Variants of a minibinder against cypemycin cysteine dehydrogenase

The target was cypemycin cysteine dehydrogenase (decarboxylating) from Mycobacteriales.

Target sequence: MNLVLVVTGAVSSAFMPYWANWLRMQRPDIDTHYLITPSAAKFVSADSIRTVSGGAVDVDAWTGTADPLHVRLGDWMDGMIVYPCTLHYFSRLALGIVDSPSLLAHASTDVPLVVAPGLPPGAFENQPYLTHRETLRRRSDIVVVEPTPARSAASTRSAYGAAPLTDAIERLDAA

Starting minibinder, 78 residues: SDPYAGLSRAEQIALTEQRLSRTQTAIKALQERLANFQRSYAEEGDELYAAAIEYLKEMIASLRRQEKGYKERLKRLS

Backbone model:
């Protein structure tokens, strides 16, 4: 399975070397292409993910080159995960904004998309998240994976953490 | 499923060495993130960094247990 994994700028993006190692060990059947948003770069380096995963890593931004990253990924991928997903990325997805290679790649294909929001405390219970989640839930190609209430309540300081990547992978397998 | 199923001894050694090397690389990457977050917490005092530091420590500890297991398996296989 060819997976595009989009890493956005939440604190839990710092955990990606752990998950990249986990994917290589536990899911060798998945070939992962990582996309790192510019905002995620302050929490995790593309080099650290590249060395751990042995896979391809690109920046989720327009470089001004002739390389049509969104076409190349769209032709290659069988599914997409956004992990962690910031409220900013989540809102752009819900509104149909396609201003990044990852957003345009998904909008140009029919592959399943799993999003795992990693939001600040209180955002899961408030707007605009609730409205955007309802919009995305109407899409048959999109799955929203939230952290469990027990984990969220027990880990208030880690409320910026998304659900475990394993949950997102399980939902992608089921799609 | 068992990733060692059907492998020769030489293949088991090679797989275990590869897994050990990847685990050690992940530990190093997480240790660099931990140090960065510890510095940010000392400078800014933001509780967000405190939570991330605790989770990074747990992840590193889990990887250290995996590392130890691979080292022991290599000793048994050699």
């Amino acid at each position: 399975m060819n997976l595009v994994l989009v890493v956005t700028g939440a604190v839990s993006s710092a955990f990606m070397p752990y998950w990249a190692n986990w994917l290589r060990m536990q899911r060798p059947d998945i070939d992962t292409h990582y996309l790192i948003t510019p905002s995620a770069a302050k929490f995790v380096s593309a080099d650290s993910i590249r060395t751990v995963s042995g896979g391809a890593v690109d920046v989720d931004a327009w470089t001004g080159t002739a390389d049509p990253l969104h076409v190349r990924l769209g032709d290659w991928m069988d599914g997409m995960i956004v992990y962690p997903c910031t409220l900013h990325y989540f809102s752009r997805l819900a509104l149909g904004i396609v201003d990044s290679p990852s957003l345009l790649a998904h909008a140009s294909t029919d592959v399943p998309l799993v999003v795992a929001p990693g939001l600040p405390p209180g955002a899961f219970e408030n707007q605009p998240y609730l409205t955007h989640r309802e919009t995305l839930r109407r899409r048959s190609d999109i799955v929203v994976v939230e952290p469990t209430p027990a984990r969220s309540a027990a880990s208030t300081r880690s409320a910026y953490g998304a659900a475990p990547l394993t949950d997102a992978i399980e939902r992608l397998d089921a799609a | 499923s068992d990733p060692y199923a059907g492998l020769s001894r030489a293949e088991q050694i090679a797989l275990t060495e590869q897994r050990l090397s990847r685990t050690q690389t992940a530990i190093k990457a997480l240790q660099e993130r931990l140090a960065n977050f510890q510095r940010s917490y000392a400078e800014e005092g933001d509780e967000l960094y405190a939570a991330a530091i605790e989770y990074l420590k747990e992840m590193i500890a889990s990887l250290r247990r995996q590392e130890k297991g691979y080292k022991e398996r290599l000793k048994r296989l050699s």

All structures and binding effects below were predicted by computation, and none was measured in an experiment.

Step 1 made two replacements in the starting binder's second helix, L to W at position 56 and Q to V at position 66. Due to this pair, the predicted interaction was severely undermined. L56 had packed against target F15, while Q66 had only grazed target N21 and M25. The variant could not be placed reliably on the target. Tryptophan may have been too bulky, but neither replacement was tested alone.

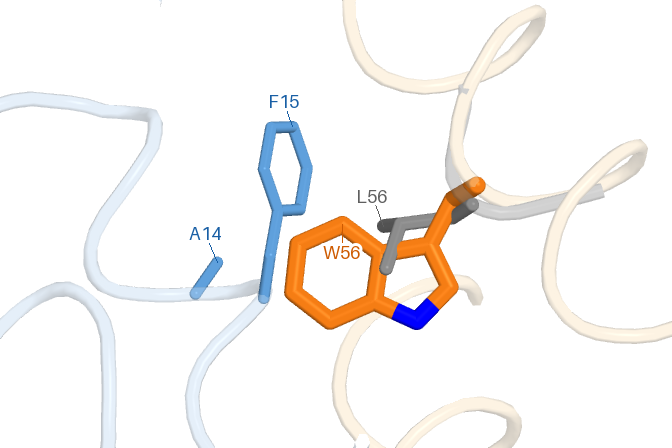
L to W at position 56, overlaid on the earlier pose near target A14 and F15, with the old side chain gray, the new one orange and target residues blue. Only one of the repeated predictions is pictured each time, with dashes for its possible hydrogen bonds; the text goes by what most predictions agree on, which may be fewer bonds.

In step 2, should the binder carry L to W at position 48, its affinity was predicted to fall sharply. L48, in the second helix, had rested against target V11 and Y160, and with tryptophan no dependable binding arrangement emerged. The large, rigid ring probably did not fit that space.

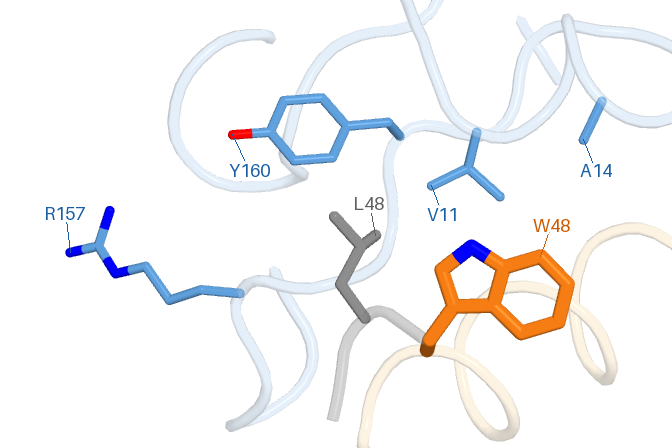
L to W at position 48, with target V11, A14, R157 and Y160.

Introduced into the starting design in step 3, L to V at position 48 produced a gain in predicted binding. Valine touched target V11 and Y160 just as leucine had, so the contacts did not explain the gain, though a smaller side chain may have fitted more easily. This variant became the running best.

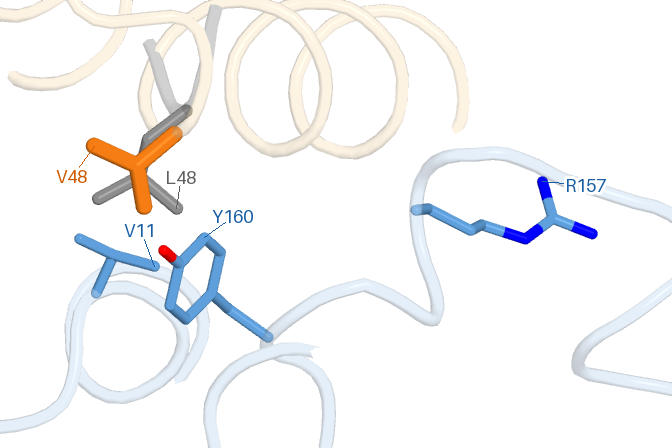
L to V at position 48, with target V11, R157 and Y160.

Step 4, F to I at position 37 in the binder, greatly weakened modelled binding. In the running best, this first-helix phenylalanine lay against target A14 and F43. The variant had no well-defined position on the target, which suggested that the broad aromatic ring was an important anchor in this design. F37 was kept.

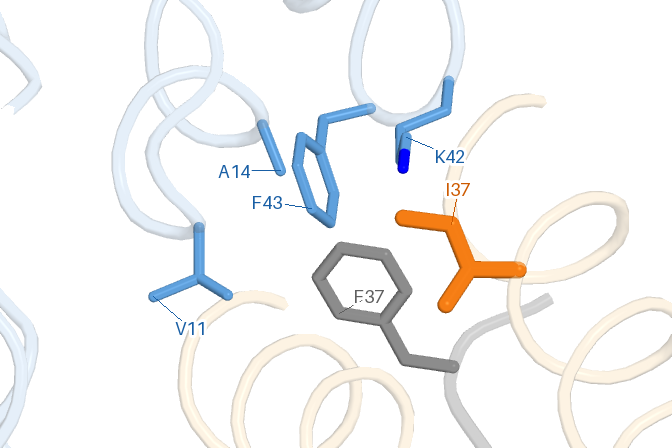
F to I at position 37, with target V11, A14, K42 and F43.

In step 5, Y to T at position 55 pushed predicted binding far upward. Both side chains met target F15 from the second helix. Threonine may have preserved that packing while removing a ring that was hard to accommodate, though the contacts alone did not show why. T55 joined V48 in the running best.

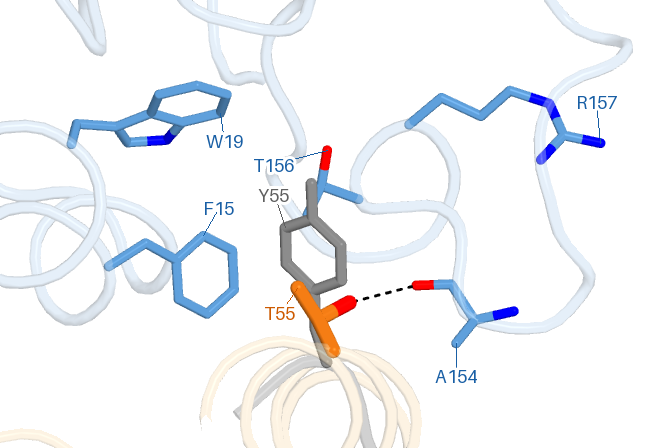
Y to T at position 55, with target F15, W19, A154, T156 and R157.

When introduced in step 6, L to E at position 63 had little effect on computed binding. Glutamate retained this second-helix position's contact with target Y18 and added a hydrogen bond to target N21, as did binder T23. The cost of taking a charged group partly out of water may have offset these bonds. L63 stayed.

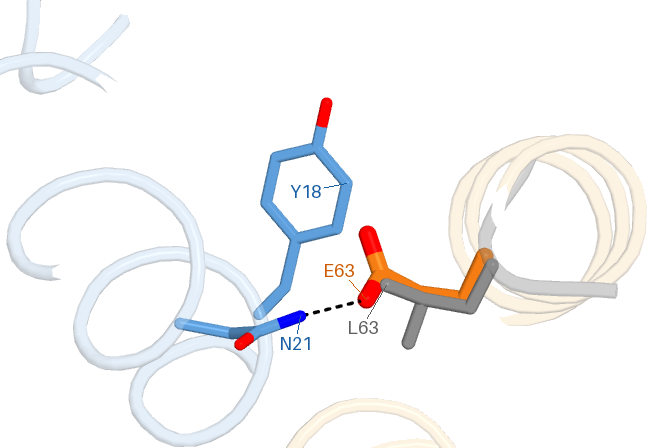
L to E at position 63, with target Y18 and N21.

Step 7 combined T to N at position 25 with E to F at position 54. Due to these replacements, the modelled interaction was badly undermined. T25 in the first helix had packed against target T51 and V52, whereas E54 in the second had no consistent partner. No trustworthy complex emerged. Losing threonine's methyl group could have mattered, but so could adding the ring, and both replacements were dropped.

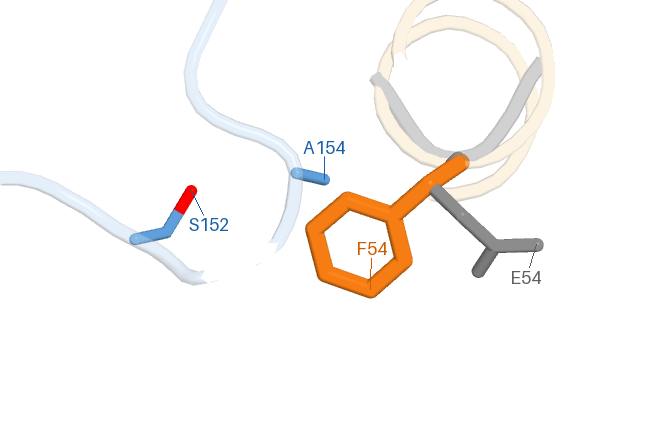
E to F at position 54, overlaid on the earlier pose near target S152 and A154.

In step 8, should the binder carry V to E at position 48, its affinity was expected to rise. Glutamate still lay against target V11 and Y160, with no new hydrogen bond or salt bridge to account for the gain. Its flexible carbon chain may have supplied the packing while its charged tip stayed in water. E48 was carried forward.

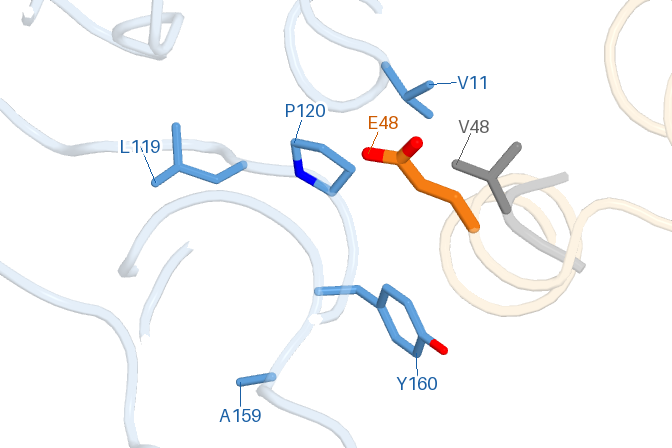
V to E at position 48, with target V11, L119, P120, A159 and Y160.

Introduced into the running best in step 9, F to I at position 37 and S to L at position 40 produced a gain in predicted binding. I37 contacted target V11, A14 and F43, as F37 had just before. S40 had lacked a steady partner, but L40, a helical turn from position 37, reached target K42 and F43. Binder R33 gained contact with target P17, while losing its packing on target F43 and its hydrogen bond to the target K42 backbone. Binder R22 and A26 picked up target M25 and N21, respectively.

Both replacements were kept, although I37 alone had fared very badly in step 4. Leucine may have made up for the lost hydrophobic surface, but positions 48 and 55 had also changed since then, so L40 could not be given sole credit.

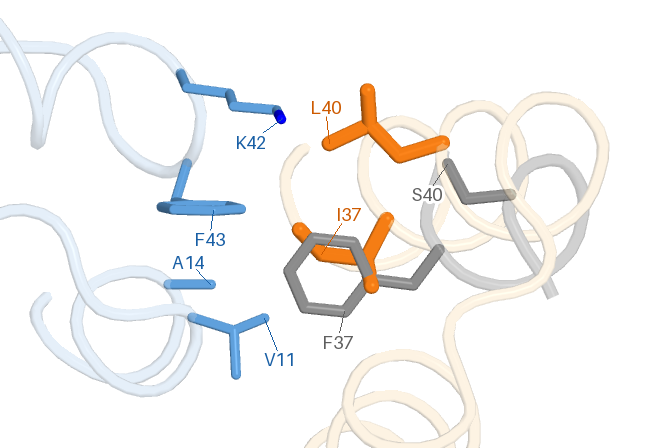
F to I at position 37 and S to L at position 40, with target V11, A14, K42 and F43.

Step 10, I to M at position 37 in the binder, left modelled binding about as it was. Methionine kept target V11 and F43 but lost A14. Binder R33 also lost target A14, and binder A52 lost target V11. These losses appeared tolerable, and the running best retained I37.

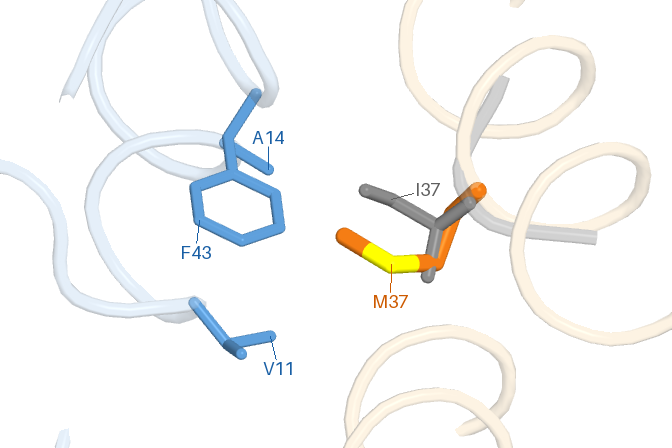
I to M at position 37, with target V11, A14 and F43.

In step 11, R to H at position 22 basically moved predicted binding nowhere. R22, in the first helix, had touched target R24 and M25, placing two positive charges close together. The mostly neutral histidine touched only R24, so any relief from repulsion may have been balanced by lost packing. R22 stayed.

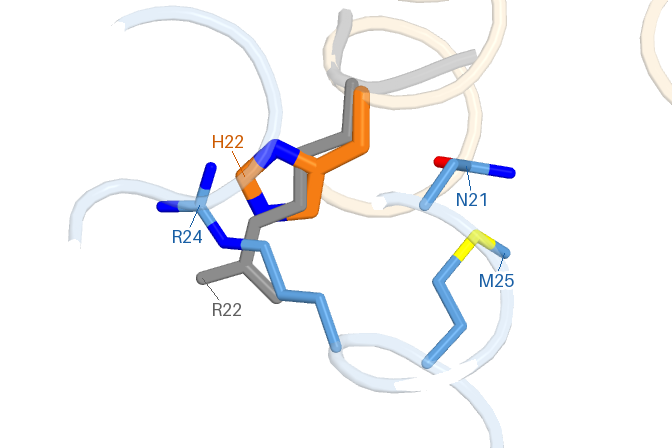
R to H at position 22, with target N21, R24 and M25.

When introduced together in step 12, R to Y at position 22 and R to M at position 33 had no clear effect on computed binding. Y22 kept the packing against target R24 and M25 and formed a hydrogen bond to R24. Further along the first helix, M33 retained target P17 and V44, but lost arginine's contact with target A14 and its hydrogen bond to the target F43 backbone. The effects may have cancelled or both been small, and neither replacement was kept.

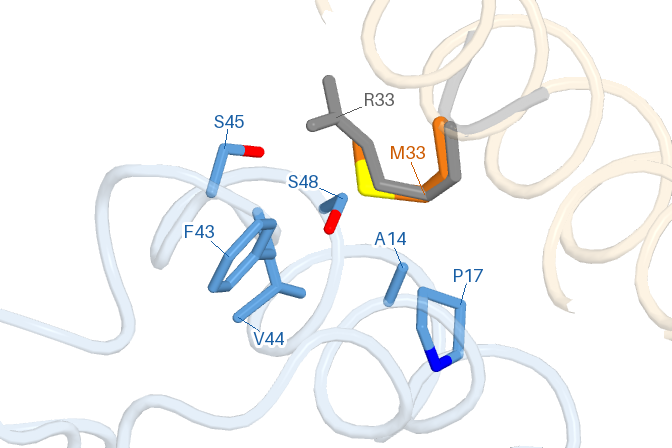
R to M at position 33, with target A14, P17, F43, V44, S45 and S48.

With R to M at position 33 alone in step 13, the predicted interaction was essentially undisturbed. Methionine covered target A14, P17 and V44 without the backbone hydrogen bond, and binder E48 lost contact with target V11. This suggested that arginine contributed mainly through the nonpolar part of its side chain. The running best was unchanged.

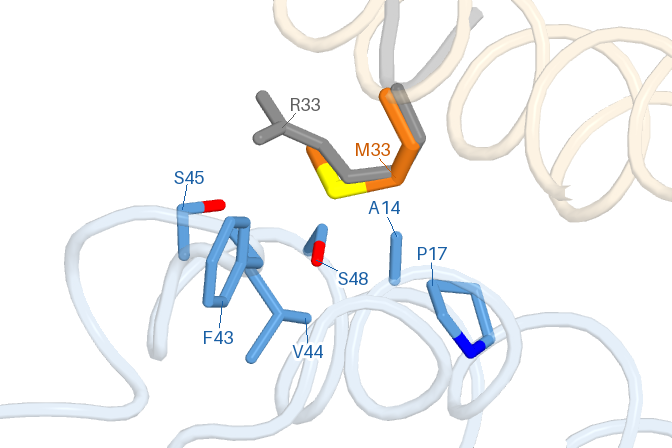
R to M at position 33, beside target A14, P17, F43, V44, S45 and S48.

In step 14, should the binder carry R to W at position 22, its affinity was expected to hold roughly steady. Tryptophan lay against target R24 and M25, while binder Y70 lost its contact with that methionine. Once again, removing the positive charge brought no clear benefit, so the repulsion was probably mild. R22 remained.

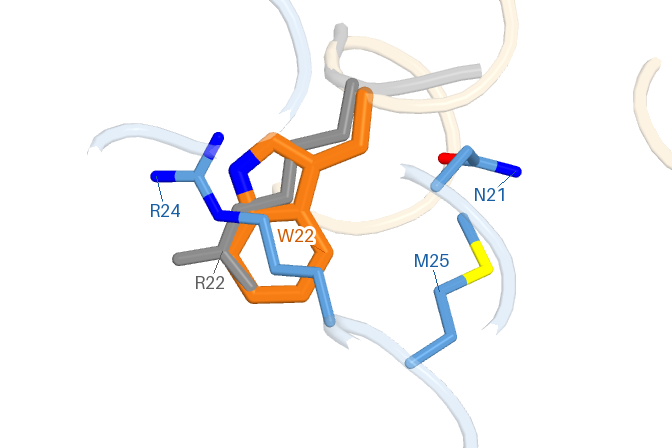
R to W at position 22, with target N21, R24 and M25.

Introduced into the running best in step 15, A to L at position 26 and N to L at position 36 produced a loss in predicted binding. A26 had touched only target N21, whereas L26 also reached target P17, Y18 and V52. L36 traded asparagine's hydrogen bond to the target K42 backbone for packing against target F43. Meanwhile, binder T25 lost target T51 and V52, and binder A29 lost target P17. L26 may have wedged the first helix away, though the missing hydrogen bond could also have been responsible. The pair was dropped.

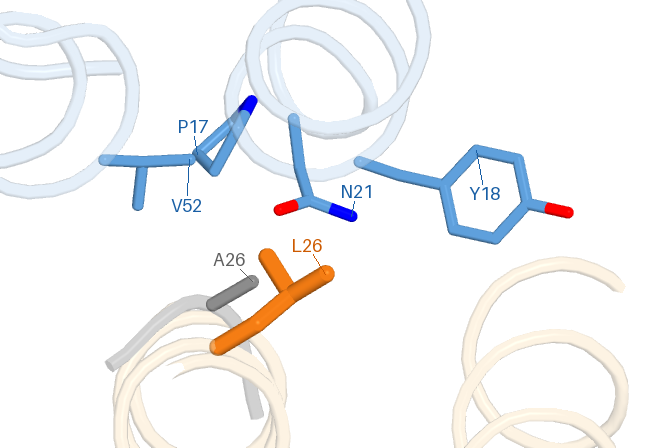
A to L at position 26, with target P17, Y18, N21 and V52.

When introduced in step 16, S to R at position 62 had little effect on modelled binding. Both side chains only brushed target Y18 from the second helix, so the added length and charge apparently found no useful partner. S62 stayed.

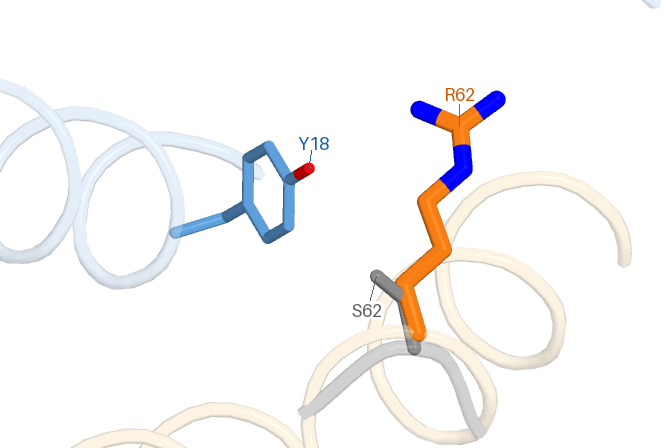
S to R at position 62, with target Y18.

The overall best was the step 9 design, which carried I37, L40, E48 and T55 and was predicted to bind far better than the start.

Final sequence: SDPYAGLSRAEQIALTEQRLSRTQTAIKALQERLANIQRLYAEEGDEEYAAAIETLKEMIASLRRQEKGYKERLKRLS

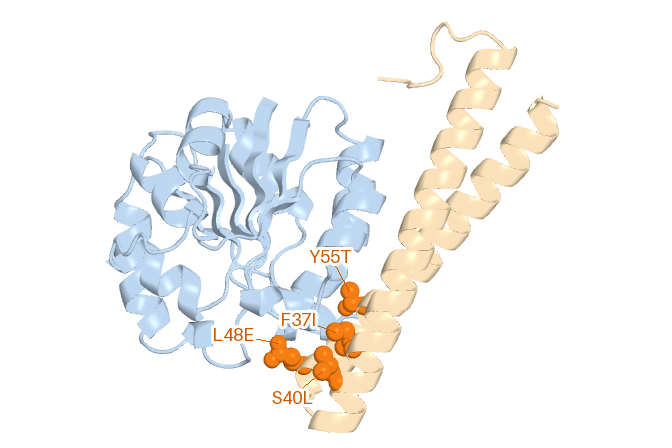
The final complex, with the target pale blue, the binder pale orange and side chains that differ from the start as orange spheres.

The predictions favored a largely nonpolar contact surface spread over two helices. On the first, hydrophobic side chains at binder positions 37 and 40 covered the patch around target F43. Isoleucine or methionine served at 37 alongside L40, while an earlier design with S40 depended on phenylalanine. Position 33 accepted either long side chain tried against target P17 and V44, and compact T25, A26 and A29 sat close to the target surface. On the second helix, position 48 favored glutamate, then valine, then leucine against target V11 and Y160. Position 55 strongly favored threonine over tyrosine beside target F15, with binder L56, M59 and L63 continuing the packing across target F15 and Y18.

The predictions argued against tryptophan at binder position 48 and against the pairs W56 with V66, N25 with F54, and L26 with L36. The replacements tried at positions 22, 62 and 63 changed little, even when they added hydrogen bonds. Overall, side chains that fitted the available space seemed to matter more than added bulk or extra polar bonds.